# Mutating a minibinder against a cyprinid alpha-carbonic anhydrase domain

The target was an alpha-carbonic anhydrase domain-containing protein from Cyprinidae.

Target sequence: MLKNNGHTVECELKAGAMGVRGGGLKHKYTVLQFHFHWGGKDLMRHPGSEHTLNGHRSPLEMHIVSRRSDLNDSTTAKVQDGFAVMGFFIESDEKEKDKETSQVWESFTDYLQKIPRKGDKVTITEPFSMHQLLKGVDLSKYYRYNGSLTTPPCDEAVVWTIFKDPIRISRDLLLRFPTKISFDNVYRPRQPLNNRVVYSSAALTAGHTGKAEHILQLLTMQRP

Starting binder: MLLKKYELTYTLESNGEEVTIYVEIIRDDDGDITILIEVETEDDDRAIASVREEPDDLEEAIEDIDELLDDVIRMIENPIIELEEIN

Co-folded model of the target and the binder:
Amino acid sequence: MLKNNGHTVECELKAGAMGVRGGGLKHKYTVLQFHFHWGGKDLMRHPGSEHTLNGHRSPLEMHIVSRRSDLNDSTTAKVQDGFAVMGFFIESDEKEKDKETSQVWESFTDYLQKIPRKGDKVTITEPFSMHQLLKGVDLSKYYRYNGSLTTPPCDEAVVWTIFKDPIRISRDLLLRFPTKISFDNVYRPRQPLNNRVVYSSAALTAGHTGKAEHILQLLTMQRP
Amino acid sequence: MLLKKYELTYTLESNGEEVTIYVEIIRDDDGDITILIEVETEDDDRAIASVREEPDDLEEAIEDIDELLDDVIRMIENPIIELEEIN
């Protein structure tokens, strides 16, 4: 089920269809849904990712939201690691080098024209693979921190994982978000990650050297 | 500026590899205290666990190290996020 809730477009997965583990996570997680944040109709001048990396904001950001497999709806937000959210930057693929990724994203984003306004829903009838959506992203290269949900309640209930490598899709597919959906600027004002512990995975920093000040300035999060 | 540095050796439970973990407590140009944890592997690769924390002083920073090390160790033991279909 893909739906427009007036703040984003969200794709709900069947309960128990996908799991998340590893990457330093203390628990197994069950994927609930994924959703998007985007900028204005001129995405290249008004990008809309919720996180920035080294001051750079991407046109879009996708979040895959997971809940601890041992918790239910009423208890998840009340523990510090009840949710795990994976964030992916989405950028333009001007070179058109990955046709398989473009085909999956074209099929997915073609549904957006069916849900232009708040409350619209559509059932996705063609099977798709989350791995195909994420092709090109090295799942060993990420930043990790503890934070809050982007929606109420905004408790400190989320283990965030932000991947270094962007998903690359054609500019035309990127533009479907602000042009096919009746609203744009689905992102929040920038906020620093004050008083938060941020980790970088080993593969992210392999072969590089850095100072704490340099590393700590790389990731910022937007807040409402 | 470097305020404290610790070095320890840890043997990965996952594969028996021995790694060196460096912990540095620094004061940046703004006067904030920051803890940096860095892991050196057998391949001379270095991983940086970047930690930004604003403890009141050096003593509070030192108290935080054990929890930060636990988190770093968990990440280096299982570094890859696995997304898998469940049926």

All structures and binding effects described here were predicted by computation, and none was measured.

## Round 1: I48L and E82I

With I48L and E82I, the binder was predicted to bind more avidly than the starting design, and it became the incumbent. On binder strand 4, position 48 traded its contacts with target T205 for a backbone hydrogen bond to target A202. On strand 5, position 82 gave up a salt bridge to target R21 but kept its packing and backbone pairing there, so that salt bridge appeared dispensable.

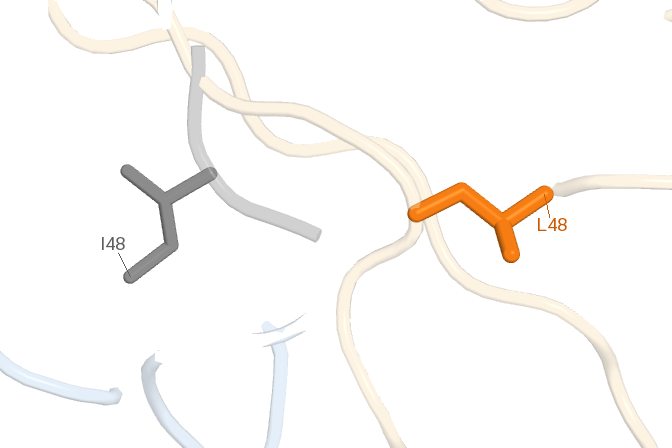
I48L, with the old binder laid onto the new pose; close-ups show old side chains in gray, new ones in orange and target residues in blue, though none is near enough to draw here. Only one of the repeated predictions is pictured each time, with dashes for its possible hydrogen bonds; some don't hold up in repeat predictions, and the text doesn't count them.

## Round 2: A47E, D71N and I80T

The modeled complex suggested that A47E, D71N and I80T tightened binding, and all three were carried forward. Binder loop position 47 swapped a backbone bond with target A203 for packing against L204. On the binder helix, N71 still hydrogen-bonded to target Y199, while loop residue T80 still met target G23 and L139. These modest changes did not clearly explain the gain.

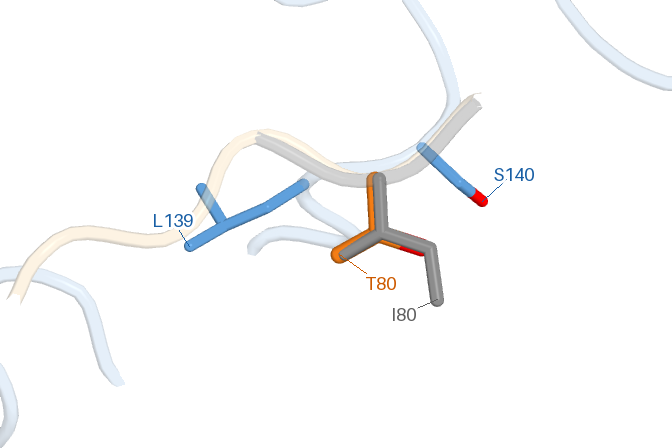
I80T beside target L139 and S140.

## Round 3: P79S, L83I and I86K

Between the incumbent and the variant with P79S, L83I and I86K, the better predicted binder was the incumbent, by far. Binder S79 kept its backbone bond to target Y142. On strand 5, I83 added contacts with target M86, H131 and L139, while K86 in the binder's tail lost the packing against target M18 and G19. Losing that hydrophobic cover may have hurt, as may the different branching at 83.

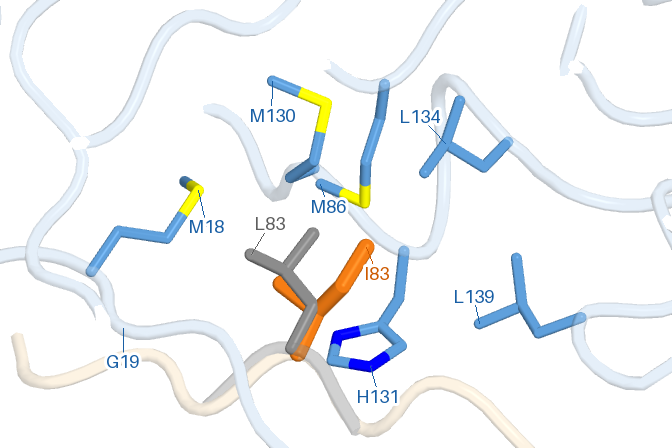
L83I among target M18, M86, H131 and L139.

## Round 4: A49G, L68A and L83R

Together, A49G, L68A and L83R amounted to a severe downgrade in predicted binding. The variant could not be placed reliably on the target. In the incumbent, A49 had grazed target S200 and S201, helix residue L68 had rested on target V197, and L83 on target M18. Putting a charge in leucine's largely hydrophobic surroundings was a plausible cause, though glycine could also have weakened strand 4.

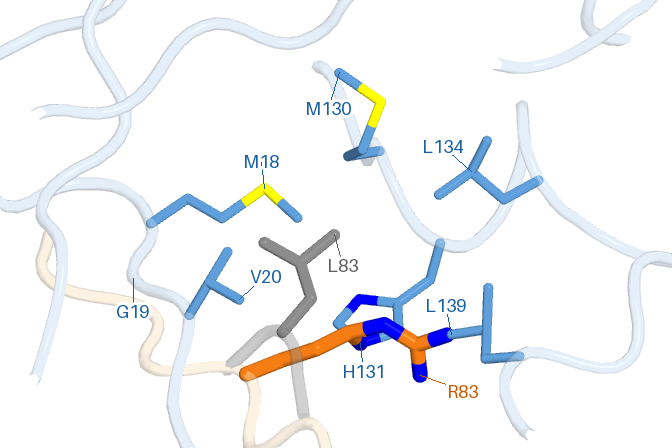
L83R with target M18, V20, H131, L134 and L139.

## Round 5: E53A, E54Q and I81V

The computed verdict on E53A, E54Q and I81V was beneficial, making this variant the incumbent. Binder A53 still touched target V197, while Q54 let go of target R196. On strand 5, V81 shifted from target G23 and L25 toward M86 and Y142, keeping its contacts with F163 and L139. Valine may have fitted this hydrophobic patch better, although removing two negative charges could also have contributed.

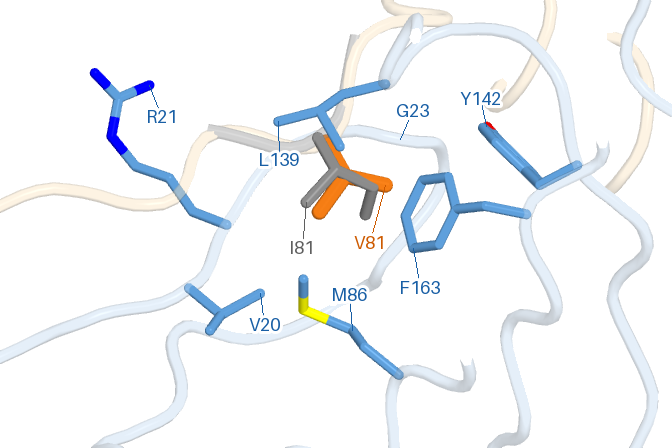
I81V among target G23, M86, L139, Y142 and F163.

## Round 6: E47S, L68E and N71Y

E47S, L68E and N71Y yielded a binder expected to grip the target far less firmly than the incumbent. Binder position 47 made only glancing contact before and after. On the helix, E68 exchanged packing against target V197 for a hydrogen bond to Y199, and the bulkier Y71 moved its hydrogen bond from target Y199 to R144. The new polar contacts may have been poor compensation for the lost leucine.

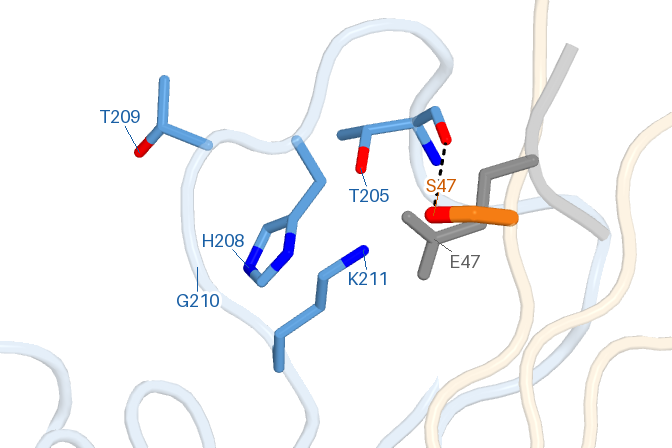
E47S near target T205, T209 and K211.

## Round 7: E17Q, V51Y and I82V

The binder with E17Q, V51Y and I82V was predicted to bind much less avidly than the incumbent. Its position 17 lay off the interface, and 82 kept its contacts. Binder Y51 left target Y199 for N195, R196 and V197, and strand 4 slipped out of register, with L48 pairing with target S200 instead of A202. The large ring probably could not be accommodated in the original alignment.

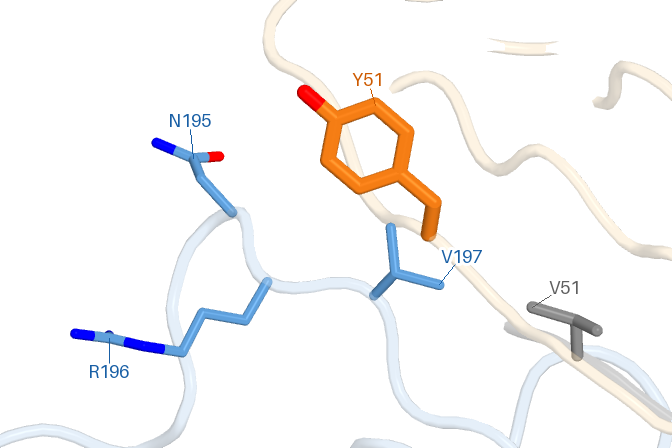
V51Y with target N195, R196 and V197, the old binder laid onto the new pose.

## Round 8: S50F, L68A and P79E

Modeling suggested that S50F, L68A and P79E greatly loosened binding relative to the incumbent. Binder E79 gained hydrogen bonds to target A202 and A203, but strand 4 lost its backbone pairing with target V198, S200 and A202. The binder's shortened A68 also no longer reached target V197. New side-chain contacts apparently could not replace a well-aligned strand and the packing beside it.

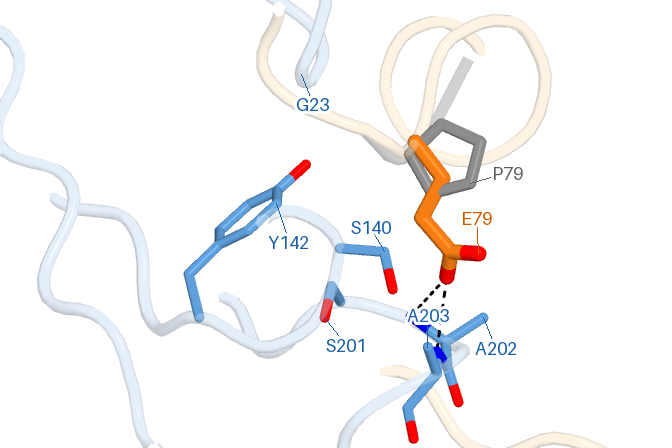
P79E among target S140, Y142, S201, A202 and A203.

## Round 9: R52V, I62E and I86L

Of the incumbent and the variant with R52V, I62E and I86L, neither was the clearly better predicted binder, so the incumbent stayed. Binder V52 lost target I215 but kept L216 and the backbone bond to V198. Binder L86 preserved the tail's packing and added target G16, while helix position 62 made no lasting contact. The backbone at 52 seemed to matter more than the arginine.

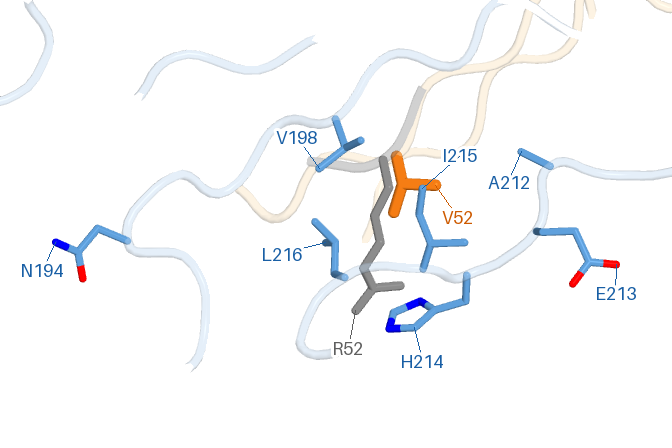
R52V beside target V198, I215 and L216.

## Round 10: E40R, E47Q and E84R

E40R, E47Q and E84R added up to a neutral change in predicted binding and were not kept. Binder positions 40 and 47 sat on the fringe of the interface. On strand 5, R84 replaced a salt bridge to target R21 with a nearby like charge, yet retained its backbone bond to target G19. That salt bridge therefore seemed inessential, unless the other mutations masked its loss.

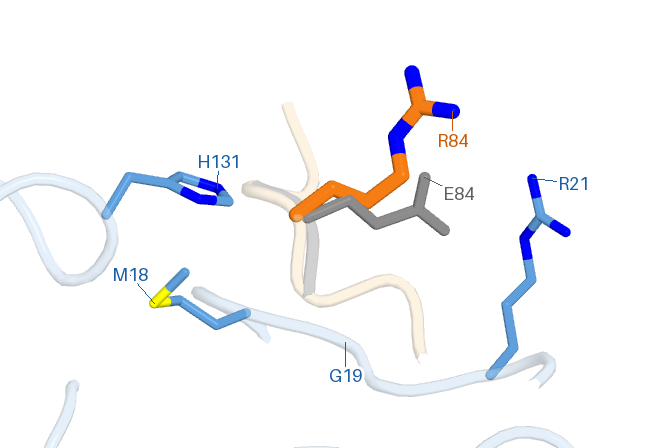
E84R with target M18, G19, R21 and H131.

## Round 11: R46A, S50L and L83R

For R46A, S50L and L83R, the computed verdict against the incumbent was strongly detrimental, and no trustworthy bound arrangement emerged. Previously, binder R46 had leaned on target L204, S50 had paired with target S200, and L83 had touched target M18. This repeat of round 4 strengthened the suspicion against arginine at 83, though it was never tested alone.

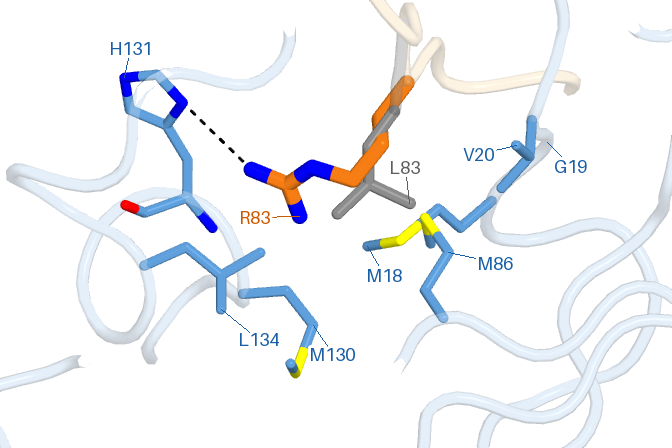
L83R among target M18, M86, M130, H131 and L134.

## Round 12: R52T, Q54L and I86L

R52T, Q54L and I86L gave a binder predicted to grip about as firmly as the incumbent, which remained in place. Binder T52 kept its backbone bond to target V198 but lost I215 and L216. In the following loop, L54 picked up target L216 and R196, and at the tail L86 again added target G16. Gains and losses may simply have canceled.

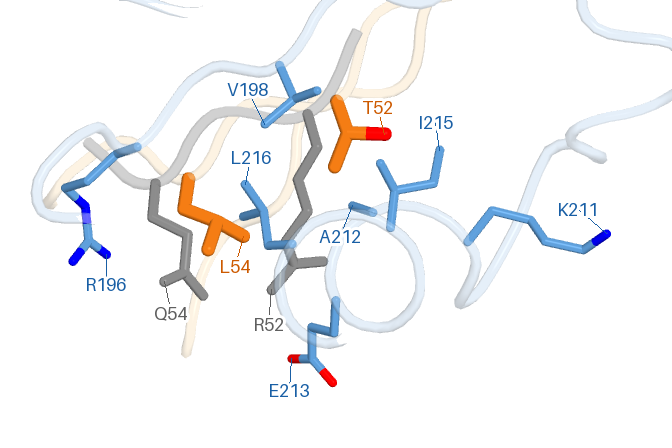
R52T and Q54L near target R196, V198, I215 and L216.

## Round 13: A49L, V51F and E84N

Carrying A49L, V51F and E84N, the binder was expected to bind far less avidly than the incumbent. Its L49 pressed against target S200, F51 moved from target Y199 to V197, and L48 lost its backbone bond to target A202. Binder N84 lost contact with target R21. Since round 10 had tolerated losing that salt bridge, crowding on strand 4 was the likelier cause.

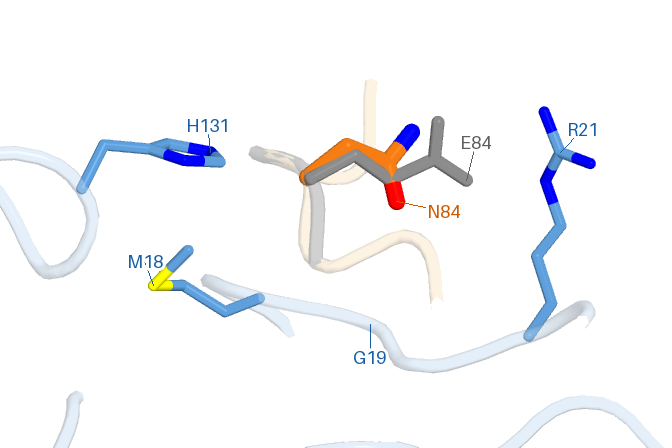
E84N beside target M18, G19, R21 and H131.

## Round 14: D28N, V81I and I86L

The modeled complex indicated that D28N, V81I and I86L loosened binding compared with the incumbent. Restoring isoleucine at binder position 81 traded target M86 and Y142 for V20, G23 and L25. Binder position 28 lay away from the target, and L86 made the same contacts as in two neutral rounds, so the evidence pointed toward a preference for valine at 81.

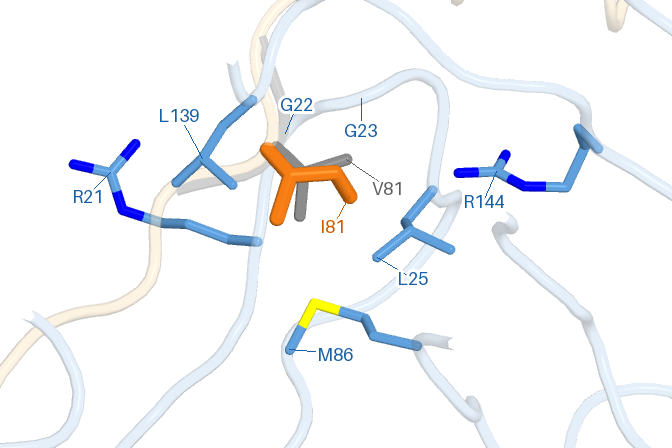
V81I among target G23, L25, M86 and L139.

## Round 15: A49V, N71D and I82V

Set against the variant with A49V, N71D and I82V, the incumbent was the better predicted binder. Binder V49 still only brushed target S200 and S201, D71 still hydrogen-bonded to target Y199, and V82 still lay against target R21. The helix regained a negative charge and position 82 lost a little hydrophobic surface, but the contacts did not explain the decline.

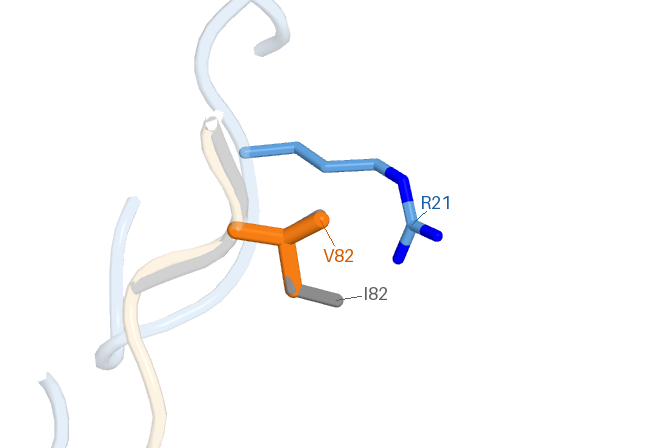
I82V next to target R21.

## Round 16: A49Y, L68I and V81W

A49Y, L68I and V81W represented a large predicted downgrade from the incumbent. All three gained contacts: binder Y49 with target S201 and A202, I68 with target Y199, and W81 across the hydrophobic patch, including target V20 and L25. However, binder L48 and P79 lost their backbone bonds to target A202 and Y142, respectively. The big rings may have pushed neighboring segments out of place.

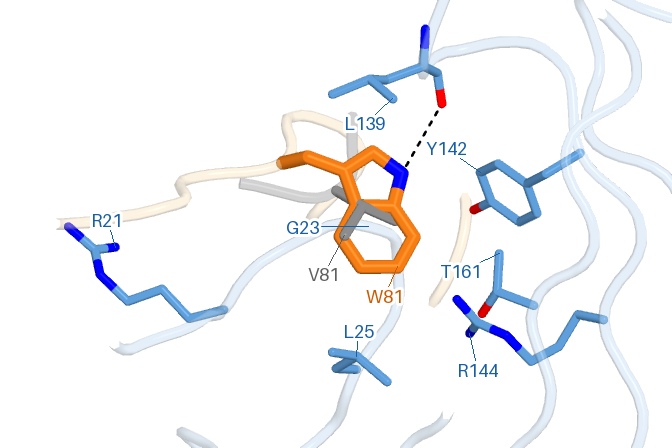
V81W among target G23, L25, L139, Y142 and T161.

## Round 17: E38A, R52F and M75F

The prediction for E38A, R52F and M75F came out strongly detrimental relative to the incumbent. Binder position 38 lost only a faint contact with target K211, and F52 kept its backbone pairing but lost target L216. On the helix, F75 left target Y142 and S201 for G24 and R144, while binder V81 lost target M86. A rigid ring may have fitted worse than flexible methionine, though F52 could have shared the blame.

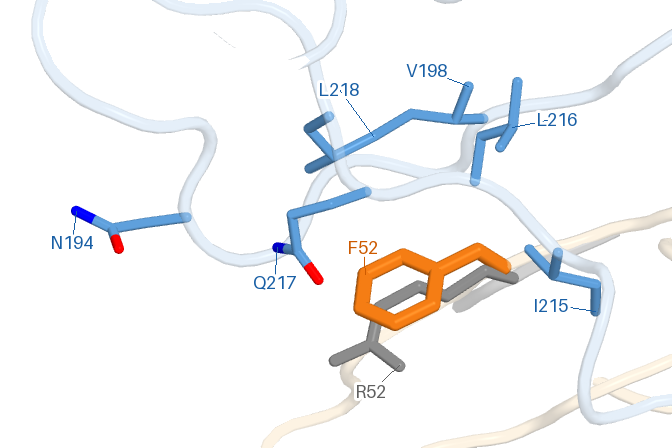
R52F near target V198, I215 and L216.

## The final design

The round 5 variant was the best overall, with far better predicted binding than the start. It carried A47E, I48L, E53A, E54Q, D71N, I80T, I81V and E82I.

Final binder: MLLKKYELTYTLESNGEEVTIYVEIIRDDDGDITILIEVETEDDDRELASVRAQPDDLEEAIEDIDELLDNVIRMIENPTVILEEIN

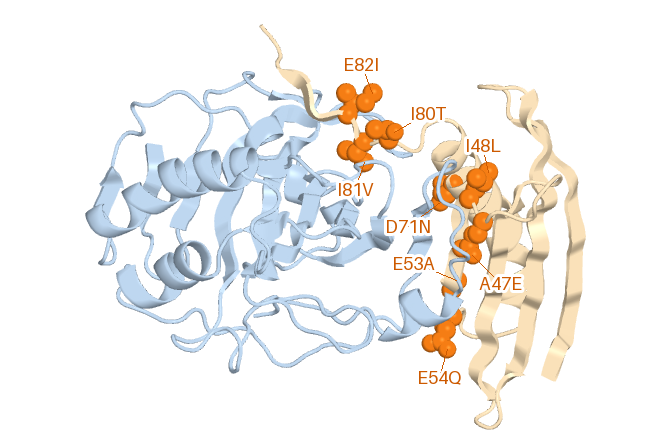
The final complex, with the target in pale blue, the binder in pale orange and side chains that differ from the start as orange spheres.

## What this target wants from a binder

The predictions favored backbone pairing along two binder strands. On strand 4, L48, S50 and R52 paired with target A202, S200 and V198. Strand 5 and its flanking loops ran along target A17 to G24.

Compact side chains appeared to protect that pairing: alanine at binder position 49, serine at 50 and valine at 51. Along the other stretch, the predictions favored valine at 81, isoleucine at 82, leucine at 83, and isoleucine or leucine at 86. On the helix, they favored L68 against target V197, a neutral N71 hydrogen-bonded to target Y199, and flexible M75 against target Y142 and Y199. Binder positions 47 and 54 tolerated variation, 52 accepted valine or threonine, and salt bridges to target R21 seemed optional.

Because mutations came in groups, these preferences remain inferences. The predictions argued against arginine at 83, lysine at 86, a small or charged residue at 68, and aromatic rings at 49 through 52, 71, 75 or 81. Extra side-chain contacts did not pay off when the backbone pairing was disturbed.